Editing an antibody Fv against a quorum-sensing-regulated virulence factor

The target, a quorum-sensing-regulated virulence factor from Gammaproteobacteria: MLRPTALTLCLLLPATALAASLKDYELTRMLEKVAKESSIGTPRAINEDILDQGYTVEGNELINHLSVRTSHAQQMRAHPDAVRNQLLGSVCSNRGFRQLLAQGAVLRYQFSEYQSNRPVTTERYRAADCNL

The starting Fv: VH: QVQLVQSGAEVKKPGSSVKVSCKASGYTFTWSFEHWVRQAPGQGLEWMGEILEPLNSVDYNQRFKGRVTITADESTSTAYMELSSLRSEDTAVYYCAREFRPHPEKEWIWGQGTLVTVSS VL: DIVMTQTPLSLSVTPGQPASISCRSSQSPLDFFTGYQLHWYLQKPGQSPQLLIYELLRRASGVPDRFSGSGSGTDFTLKISRVEAEDVGVYYCMQESLDLLTFGQGTKLEIK

The two are predicted to dock like this:
Amino acid sequence: MLRPTALTLCLLLPATALAASLKDYELTRMLEKVAKESSIGTPRAINEDILDQGYTVEGNELINHLSVRTSHAQQMRAHPDAVRNQLLGSVCSNRGFRQLLAQGAVLRYQFSEYQSNRPVTTERYRAADCNL
Amino acid sequence: QVQLVQSGAEVKKPGSSVKVSCKASGYTFTWSFEHWVRQAPGQGLEWMGEILEPLNSVDYNQRFKGRVTITADESTSTAYMELSSLRSEDTAVYYCAREFRPHPEKEWIWGQGTLVTVSS
Amino acid sequence: DIVMTQTPLSLSVTPGQPASISCRSSQSPLDFFTGYQLHWYLQKPGQSPQLLIYELLRRASGVPDRFSGSGSGTDFTLKISRVEAEDVGVYYCMQESLDLLTFGQGTKLEIK
Repeated sequence: MLRPTALTLCLLLPATALAASLKDYELTRMLEKVAKESSIGTPRAINEDILDQGYTVEGNELINHLSVRTSHAQQMRAHPDAVRNQLLGSVCSNRGFRQLLAQGAVLRYQFSEYQSNRPVTTERYRAADCNL
Repeated sequence: QVQLVQSGAEVKKPGSSVKVSCKASGYTFTWSFEHWVRQAPGQGLEWMGEILEPLNSVDYNQRFKGRVTITADESTSTAYMELSSLRSEDTAVYYCAREFRPHPEKEWIWGQGTLVTVSS
Repeated sequence: DIVMTQTPLSLSVTPGQPASISCRSSQSPLDFFTGYQLHWYLQKPGQSPQLLIYELLRRASGVPDRFSGSGSGTDFTLKISRVEAEDVGVYYCMQESLDLLTFGQGTKLEIK
């Protein structure tokens, strides 16, 4: 009596699951290239309060690491919704970031206090946040 | 060092099309926009559109809607701008330019320009 | 659509004298995190455009300190404290936005 259950199940893996796995892999590789190139020239002052420390990748998330002055960090902690809304405008108007979001990326902005590295806030944006 | 080399000058009749090529040499970051800008004789710069080459994602200046097509061939590191239904007013130097992203100084790298002359 | 309007369209300057070029946008190019996305270019005769000032205030590498940018809202100015012969060419402001990049019409600078 033939019992091909385990081996047959491996051969019956749905093509859609394999295609989704390859698409996630391709996205992650694209994000790694973006992070590497976007980190050239960092640390870089964005303004007098915010320092761009560069980019990293975790799965489908592209992470911008940002340092802020202590006094500005206190204001950001006090008004998290204002921070999210202001940054949302910048993210959704950035032509390159919109295309990354459309590909299924998550853009994470991770704010830490300068020198101490105490967490301030973390903001995540997905395609839906920009109506994509 | 990235360089952009464009195809040579062309003379076209009204109603025809022109396709200008822009070849990149020196390896570049693939997540970058390439822009097309034209300049009529004695006139200013006019942005025509852009392509994000990894995705073939294009945006056009509305003034060229329906007449301009921007494409890219990643295998040859070459982008193309095609302008159709040419008129005498389309006589201009056509530039390609590549936006490096990110760059700290927002500097574009420009091609040498391609003169397109439209005359009867 | 954002319109960029430069004035004057042409100016002639005696060497050593200052020059000032205005640029007005129909919408503010202010980004909440990166500041004004307003740039100035110089196109010298027979050359491609070259960046002078980016993000309103920042001089590009190798640009002399006699060039400065200023402004706020929708009104911006490029200043040359002392014009030199090498400054001859056409000056453009340019803005970046979600949908369009837009140049001003250009300001031709000549030496008297």

The site is largely helical, with hydrophobic residues such as Leu87, Phe97 and Leu100 among polar ones such as Arg95, Arg98 and Gln99. Binder residues are marked HC (heavy chain) or LC (light chain), unmarked residues are the target's, and numbering is sequential along each chain. All structures and outcomes here are computed, so real binding may differ. Each candidate edits the template, the best design so far.

The first candidate puts aspartate in place of HC Ser57 (CDR-H2) and asparagine in place of HC Pro102 (CDR-H3). The starting Fv cannot be placed reliably on the target, so its contacts are unknown. After these edits, the binder shows a predicted loss in affinity. Its placement remains too uncertain to suggest why, and the template stays.

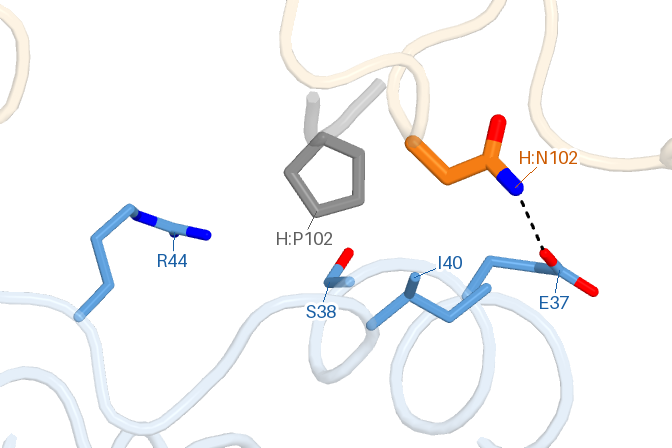
Asparagine in place of HC Pro102 near Glu37, Ser38, Ile40 and Arg44, with the old side chain gray, the new one orange and the target's residues blue. The close-ups each come from a single predicted structure, whose polar contacts are dashed; the text goes by what most predictions agree on, which may be fewer bonds.

Next come glycine in place of HC Arg101 and leucine in place of HC His103, both in CDR-H3 and without known contacts. Following these edits, the complex shows greatly improved predicted binding, and this becomes the template. In a now definite pose, HC Leu103 rests against Gly96 and Leu100, while HC Gly101 makes no lasting contact. Leucine plausibly suits this nonpolar patch and glycine may free the loop, but their effects cannot be separated.

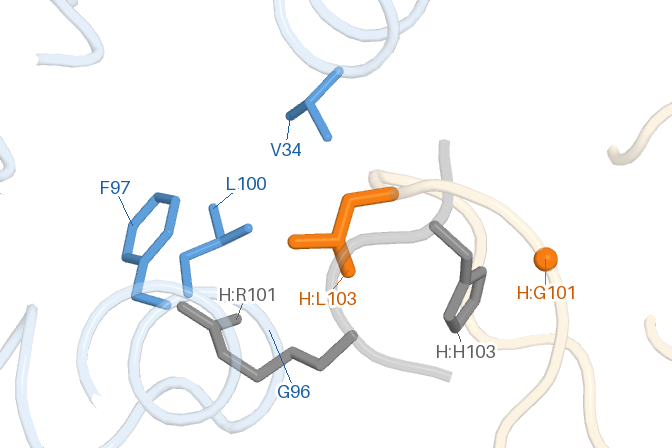
The edits to HC Gly101 and HC Leu103 near Val34, Gly96, Phe97 and Leu100, with the old binder laid onto the new pose.

Tryptophan now goes in place of HC Asp59 (CDR-H2), which forms a salt bridge with Arg98, and histidine in place of LC Leu98 (CDR-L3), which touches Ser93 and makes a backbone hydrogen bond to Arg95. Predicted affinity comes out behind the template's. The tryptophan lies against Arg98, while the histidine loses contact. Giving up the charge pair and the CDR-L3 hydrogen bonding probably outweighs a new bridge from LC Asp99 to Arg98.

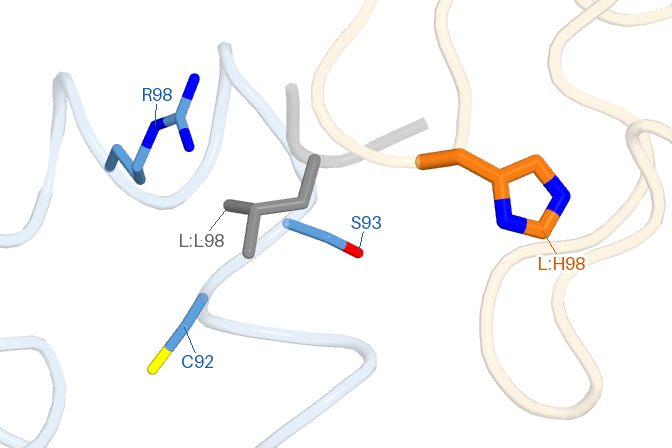
Histidine in place of LC Leu98, near Cys92, Ser93 and Arg98.

The next candidate has leucine in place of HC Pro104, which meets Glu37 and Ser38. In CDR-L1, glycine replaces LC Asp31, which hydrogen-bonds to Ser90, and methionine replaces LC Phe33, which sits among Ile50, Gln86, Leu87, Ser90 and Phe111. The prediction flags a possible large affinity loss. Methionine keeps similar neighbours, glycine loses the hydrogen bond, and the new leucine meets Val34 and Phe97 as HC Leu103 leaves its patch. Rearrangement of CDR-H3 may contribute.

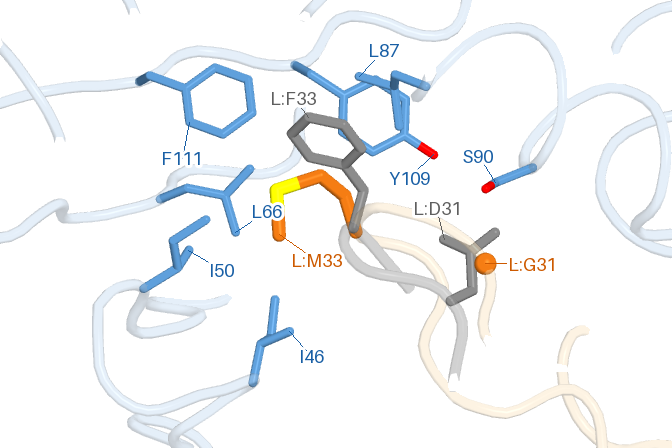
The edits to LC Gly31 and LC Met33, near Ile50, Leu87, Ser90 and Phe111.

In CDR-H3, threonine goes in place of HC Glu105, which has no stable contact, and alanine in place of HC Lys106, which grazes Asn94 and Gly96. This variant is predicted to engage the target far less strongly than the template does. Neither new residue holds the target, yet the pose shifts, moving HC Trp31 away from Gln99, Ala102 and Gln103. The charged originals may support the loop's shape.

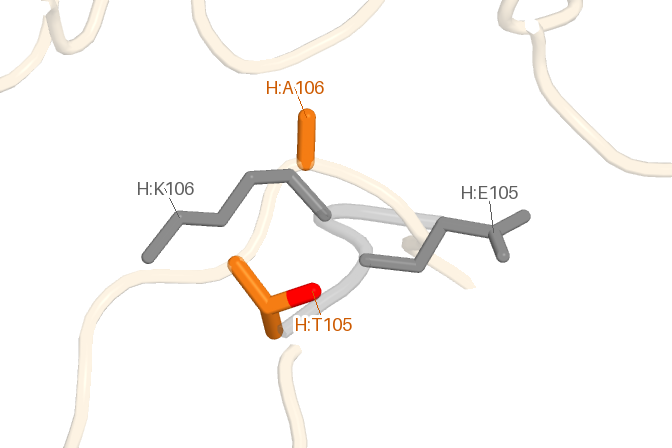
The edits to HC Thr105 and HC Ala106, with the old binder laid onto the new pose.

Another candidate puts leucine in place of HC Trp31 (CDR-H1), which contacts Ala102 and Gln103 and makes a backbone hydrogen bond to Gln99. Threonine replaces LC Arg58 (CDR-L2), which lies against the like-charged Arg44, and tyrosine replaces LC Leu98 beside Ser93. The model says these edits weaken the interface. Tyrosine adds contacts with Cys92 and Arg98, but leucine lacks the Gln99 bond, threonine leaves Arg44, and HC Leu103 cedes its patch to HC Pro102. These losses may outweigh any relief of charge repulsion.

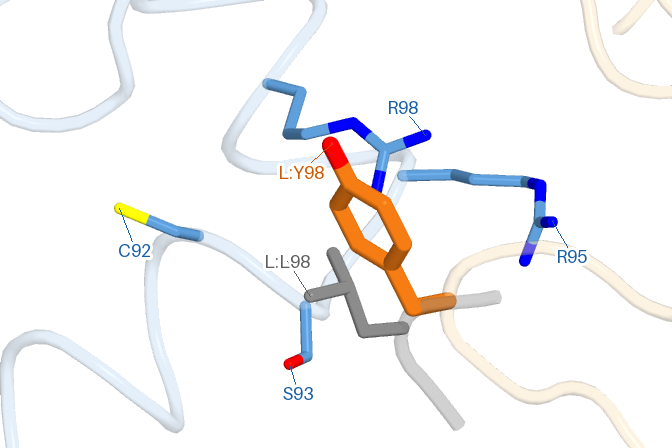
Tyrosine in place of LC Leu98, near Cys92, Ser93, Arg95 and Arg98.

Back in CDR-L1, proline goes in place of LC Asp31, the partner of Ser90, and glycine in place of LC Phe33, in the pocket around Leu87. After these edits, the binder shows roughly the predicted affinity of the template, which is kept. Both new residues only skim the target. Fresh CDR-H3 contacts with Met30, Val34 and Gln99 may compensate, so neither original side chain appears indispensable.

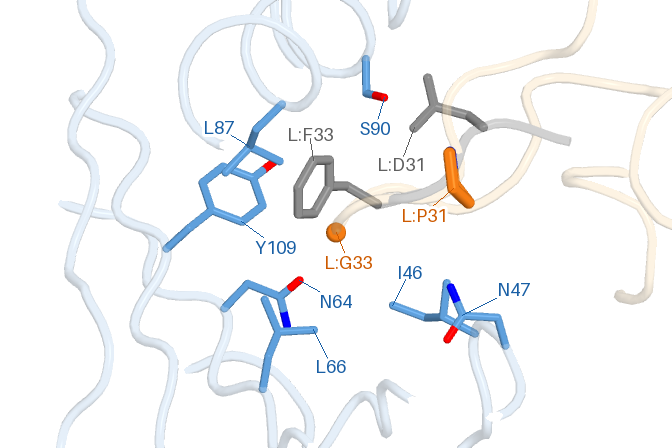
The edits to LC Pro31 and LC Gly33, near Ile46, Asn47, Leu87 and Ser90.

Next, tyrosine goes in place of HC Pro102, which touches Lys33, and phenylalanine in place of LC Leu98, beside Ser93 and Arg95. Following these edits, the complex shows improved predicted binding, and both are carried forward. HC Tyr102 lies against Met30, Gln99, Leu100 and Gln103 and hydrogen-bonds to Gln103, while LC Phe98 has no persistent contact. HC Lys106 also gains a hydrogen bond to Gln99, and LC Asp99 a salt bridge to Arg98. A ring with a polar tip seems suited to this mixed surface, although tyrosine is not tested alone.

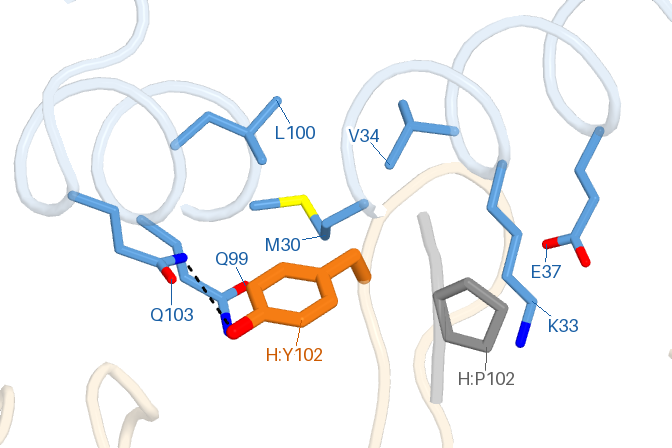
Tyrosine in place of HC Pro102, near Met30, Lys33, Gln99, Leu100 and Gln103.

Leucine in place of HC Trp31, beside Ala102 and Gln103, now returns with aspartate in place of HC Asn56 (CDR-H2) and threonine in place of LC Ser97 (CDR-L3), two positions without firm contacts. Predicted affinity comes out ahead, making this the template. HC Leu31 keeps tryptophan's contacts, this time including the Gln99 bond. LC Thr97 gains a backbone hydrogen bond to Arg95, HC Asp56 stays free, and the LC Asp99 bridge disappears. Better seating of CDR-L3 may explain the gain.

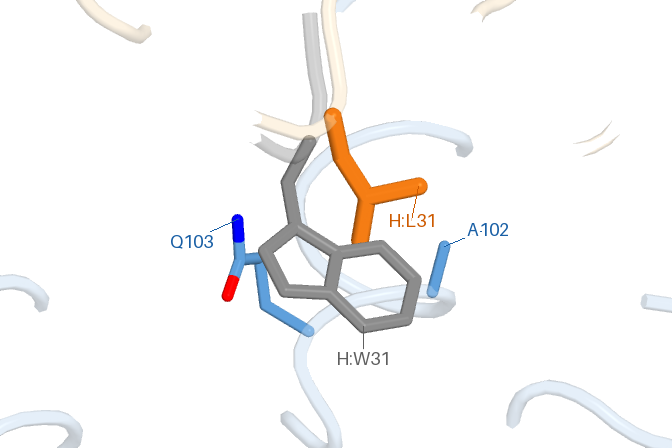
Leucine in place of HC Trp31, near Ala102 and Gln103.

Aspartate then goes in place of HC Leu52 (CDR-H2), which has no settled contact, and leucine in place of LC Phe32 (CDR-L1), which meets Asn47, Ile50 and His72 and makes a backbone hydrogen bond to Asn47. The prediction flags a possible steep drop in affinity. In a shifted pose, aspartate hydrogen-bonds to Gln99, but leucine merely brushes Ile46. The lost ring may have been an anchor, or the new polar contact may draw the binder aside.

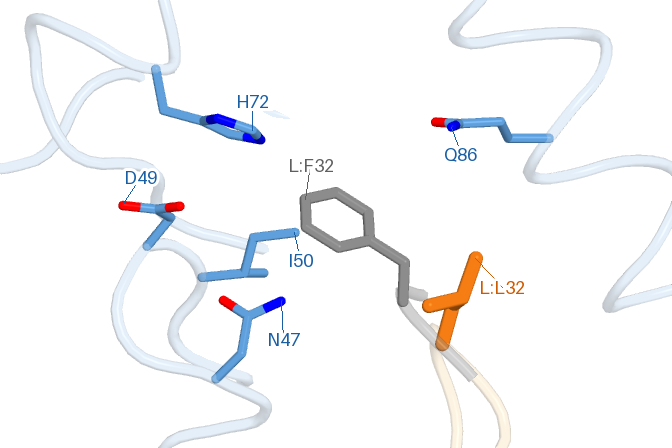
Leucine in place of LC Phe32, near Asn47, Ile50 and His72.

The following candidate has phenylalanine in place of LC Gln37 (CDR-L1), which grazes Asn94, and isoleucine in place of LC Leu101 (CDR-L3), which leans on Arg95. It is predicted to engage the target far less strongly than the template. Phenylalanine finds no partner, isoleucine scarcely reaches Arg95, and the binder moves, breaking the HC Leu31 contacts with Gln99, Ala102 and Gln103. Added bulk or altered branching may fit poorly here.

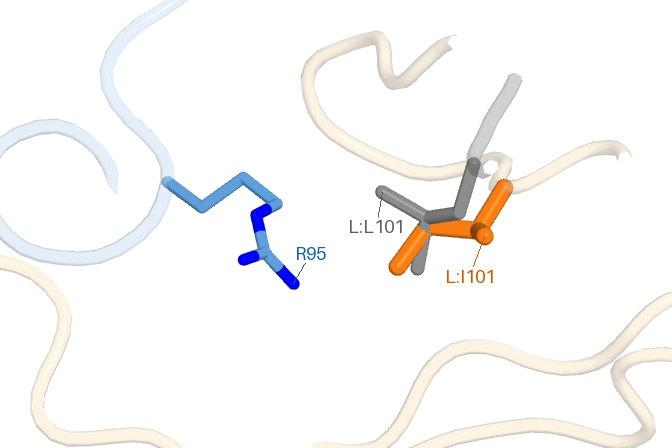
Isoleucine in place of LC Leu101, near Arg95.

Phenylalanine in place of LC Gln37, near Asn94, is next paired with lysine in place of LC Gly35 (CDR-L1), which lightly touches Ile46. The model says these edits greatly weaken the interface. Lysine lies against Ile46, phenylalanine lacks a partner, and HC Leu31 is again displaced as the pose shifts. CDR-L1 may have little room for larger residues in the template's pose.

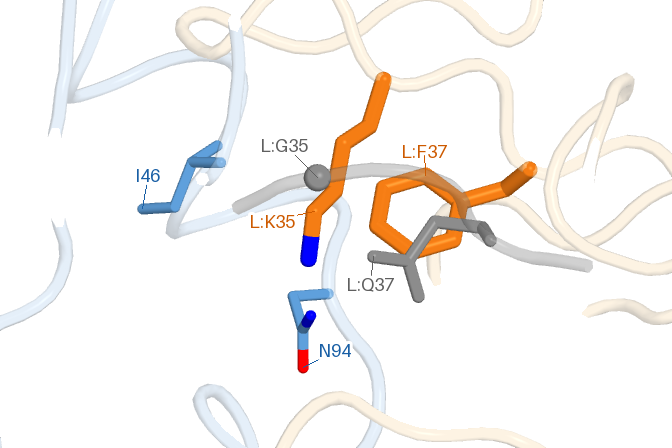
The edits to LC Lys35 and LC Phe37, near Ile46 and Asn94.

The same edit at LC Gln37 now accompanies leucine in place of HC Pro54 (CDR-H2), which has no regular contact, and serine in place of LC Glu96 (CDR-L3), which forms a salt bridge with Arg95. Predicted affinity comes out far behind. No reliable pose emerges, so contacts cannot explain this, though removing the charge that pairs with Arg95 is a plausible contributor.

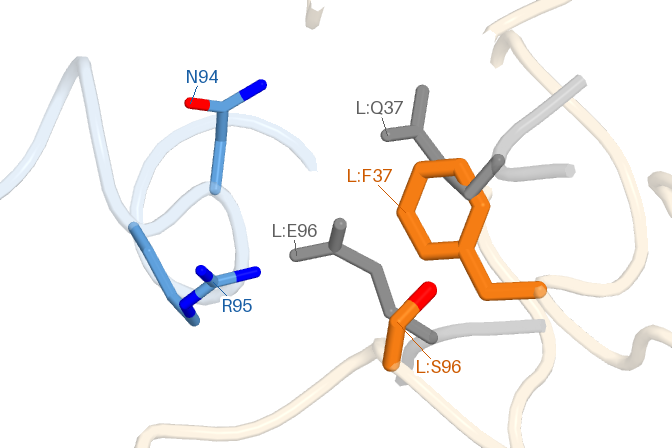
The edits to LC Ser96 and LC Phe37, near Asn94 and Arg95.

Another pairing puts threonine in place of HC Glu105, which has no stable contact, and lysine in place of LC Gly35, at the edge of Ile46. The prediction flags a possible large loss. Threonine stays free and lysine only grazes Ile46, yet the pose shifts and HC Leu31 loses its usual partners. An indirect effect on loop shape seems likely.

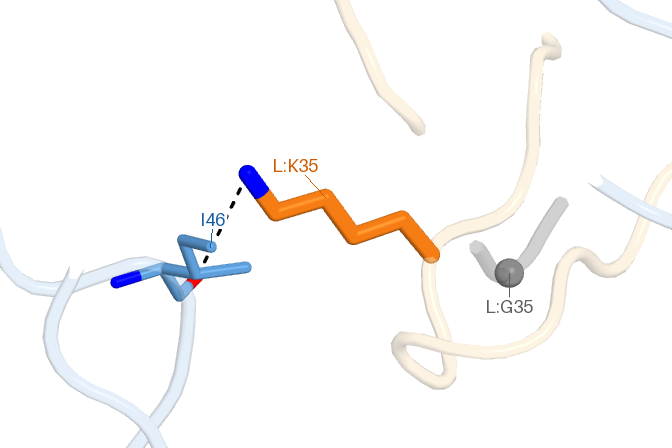
Lysine in place of LC Gly35 near Ile46, with the old binder laid onto the new pose.

A further candidate combines lysine in place of LC Gly35, phenylalanine in place of LC Gln37 and isoleucine in place of LC Leu101, which border Ile46, Asn94 and Arg95 respectively. It is predicted to engage the target far more weakly than the template. Its placement is uncertain, leaving no contacts to interpret, but the result agrees with the earlier pairings of these edits.

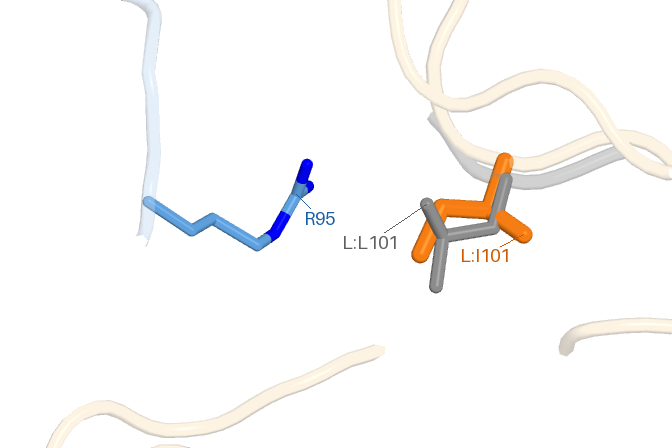
Isoleucine in place of LC Leu101 near Arg95, with the variant laid onto the template's pose.

The best design overall is the ninth candidate, predicted to bind far better than the start and with a confidently modelled interface. It carries HC Leu31, HC Asp56, HC Gly101, HC Tyr102, HC Leu103, LC Thr97 and LC Phe98.

Its sequence: VH: QVQLVQSGAEVKKPGSSVKVSCKASGYTFTLSFEHWVRQAPGQGLEWMGEILEPLDSVDYNQRFKGRVTITADESTSTAYMELSSLRSEDTAVYYCAREFGYLPEKEWIWGQGTLVTVSS VL: DIVMTQTPLSLSVTPGQPASISCRSSQSPLDFFTGYQLHWYLQKPGQSPQLLIYELLRRASGVPDRFSGSGSGTDFTLKISRVEAEDVGVYYCMQETFDLLTFGQGTKLEIK

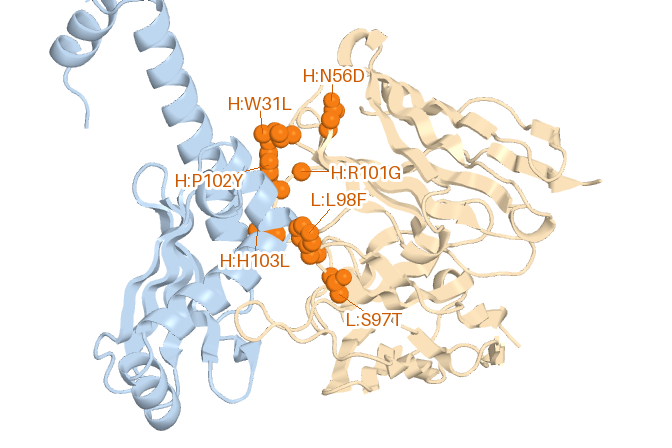
The final complex, with the target pale blue, the binder pale orange and side chains that differ from the start as orange spheres.

For this target, the predictions favor a binder that covers the helix from Arg95 to Gln103. That means nonpolar side chains at HC 103, against Gly96, Phe97 and Leu100, and at HC 31, against Ala102 and Gln103, with a hydrogen-bonding aromatic at HC 102. The favored pose surrounds Arg95 with acids at HC Glu50 and LC Glu96, packing from HC Phe33 and LC Leu101, and backbone hydrogen bonds from LC Thr97 and LC Phe98, whose residue also meets Ser93 and Arg98 in the final design. The rings of LC Phe32 and LC Phe33 cover the patch around Ile50, though the latter appears replaceable.

The predictions disfavor combinations that enlarge LC Gly35 or LC Gln37, remove acidic partners of Arg95 or Arg98, or replace LC Phe32, LC Leu101 or HC Pro104 through HC Lys106. Because every edit comes in company, these are cautions about combinations, and they extend to loop residues that hardly touch the target.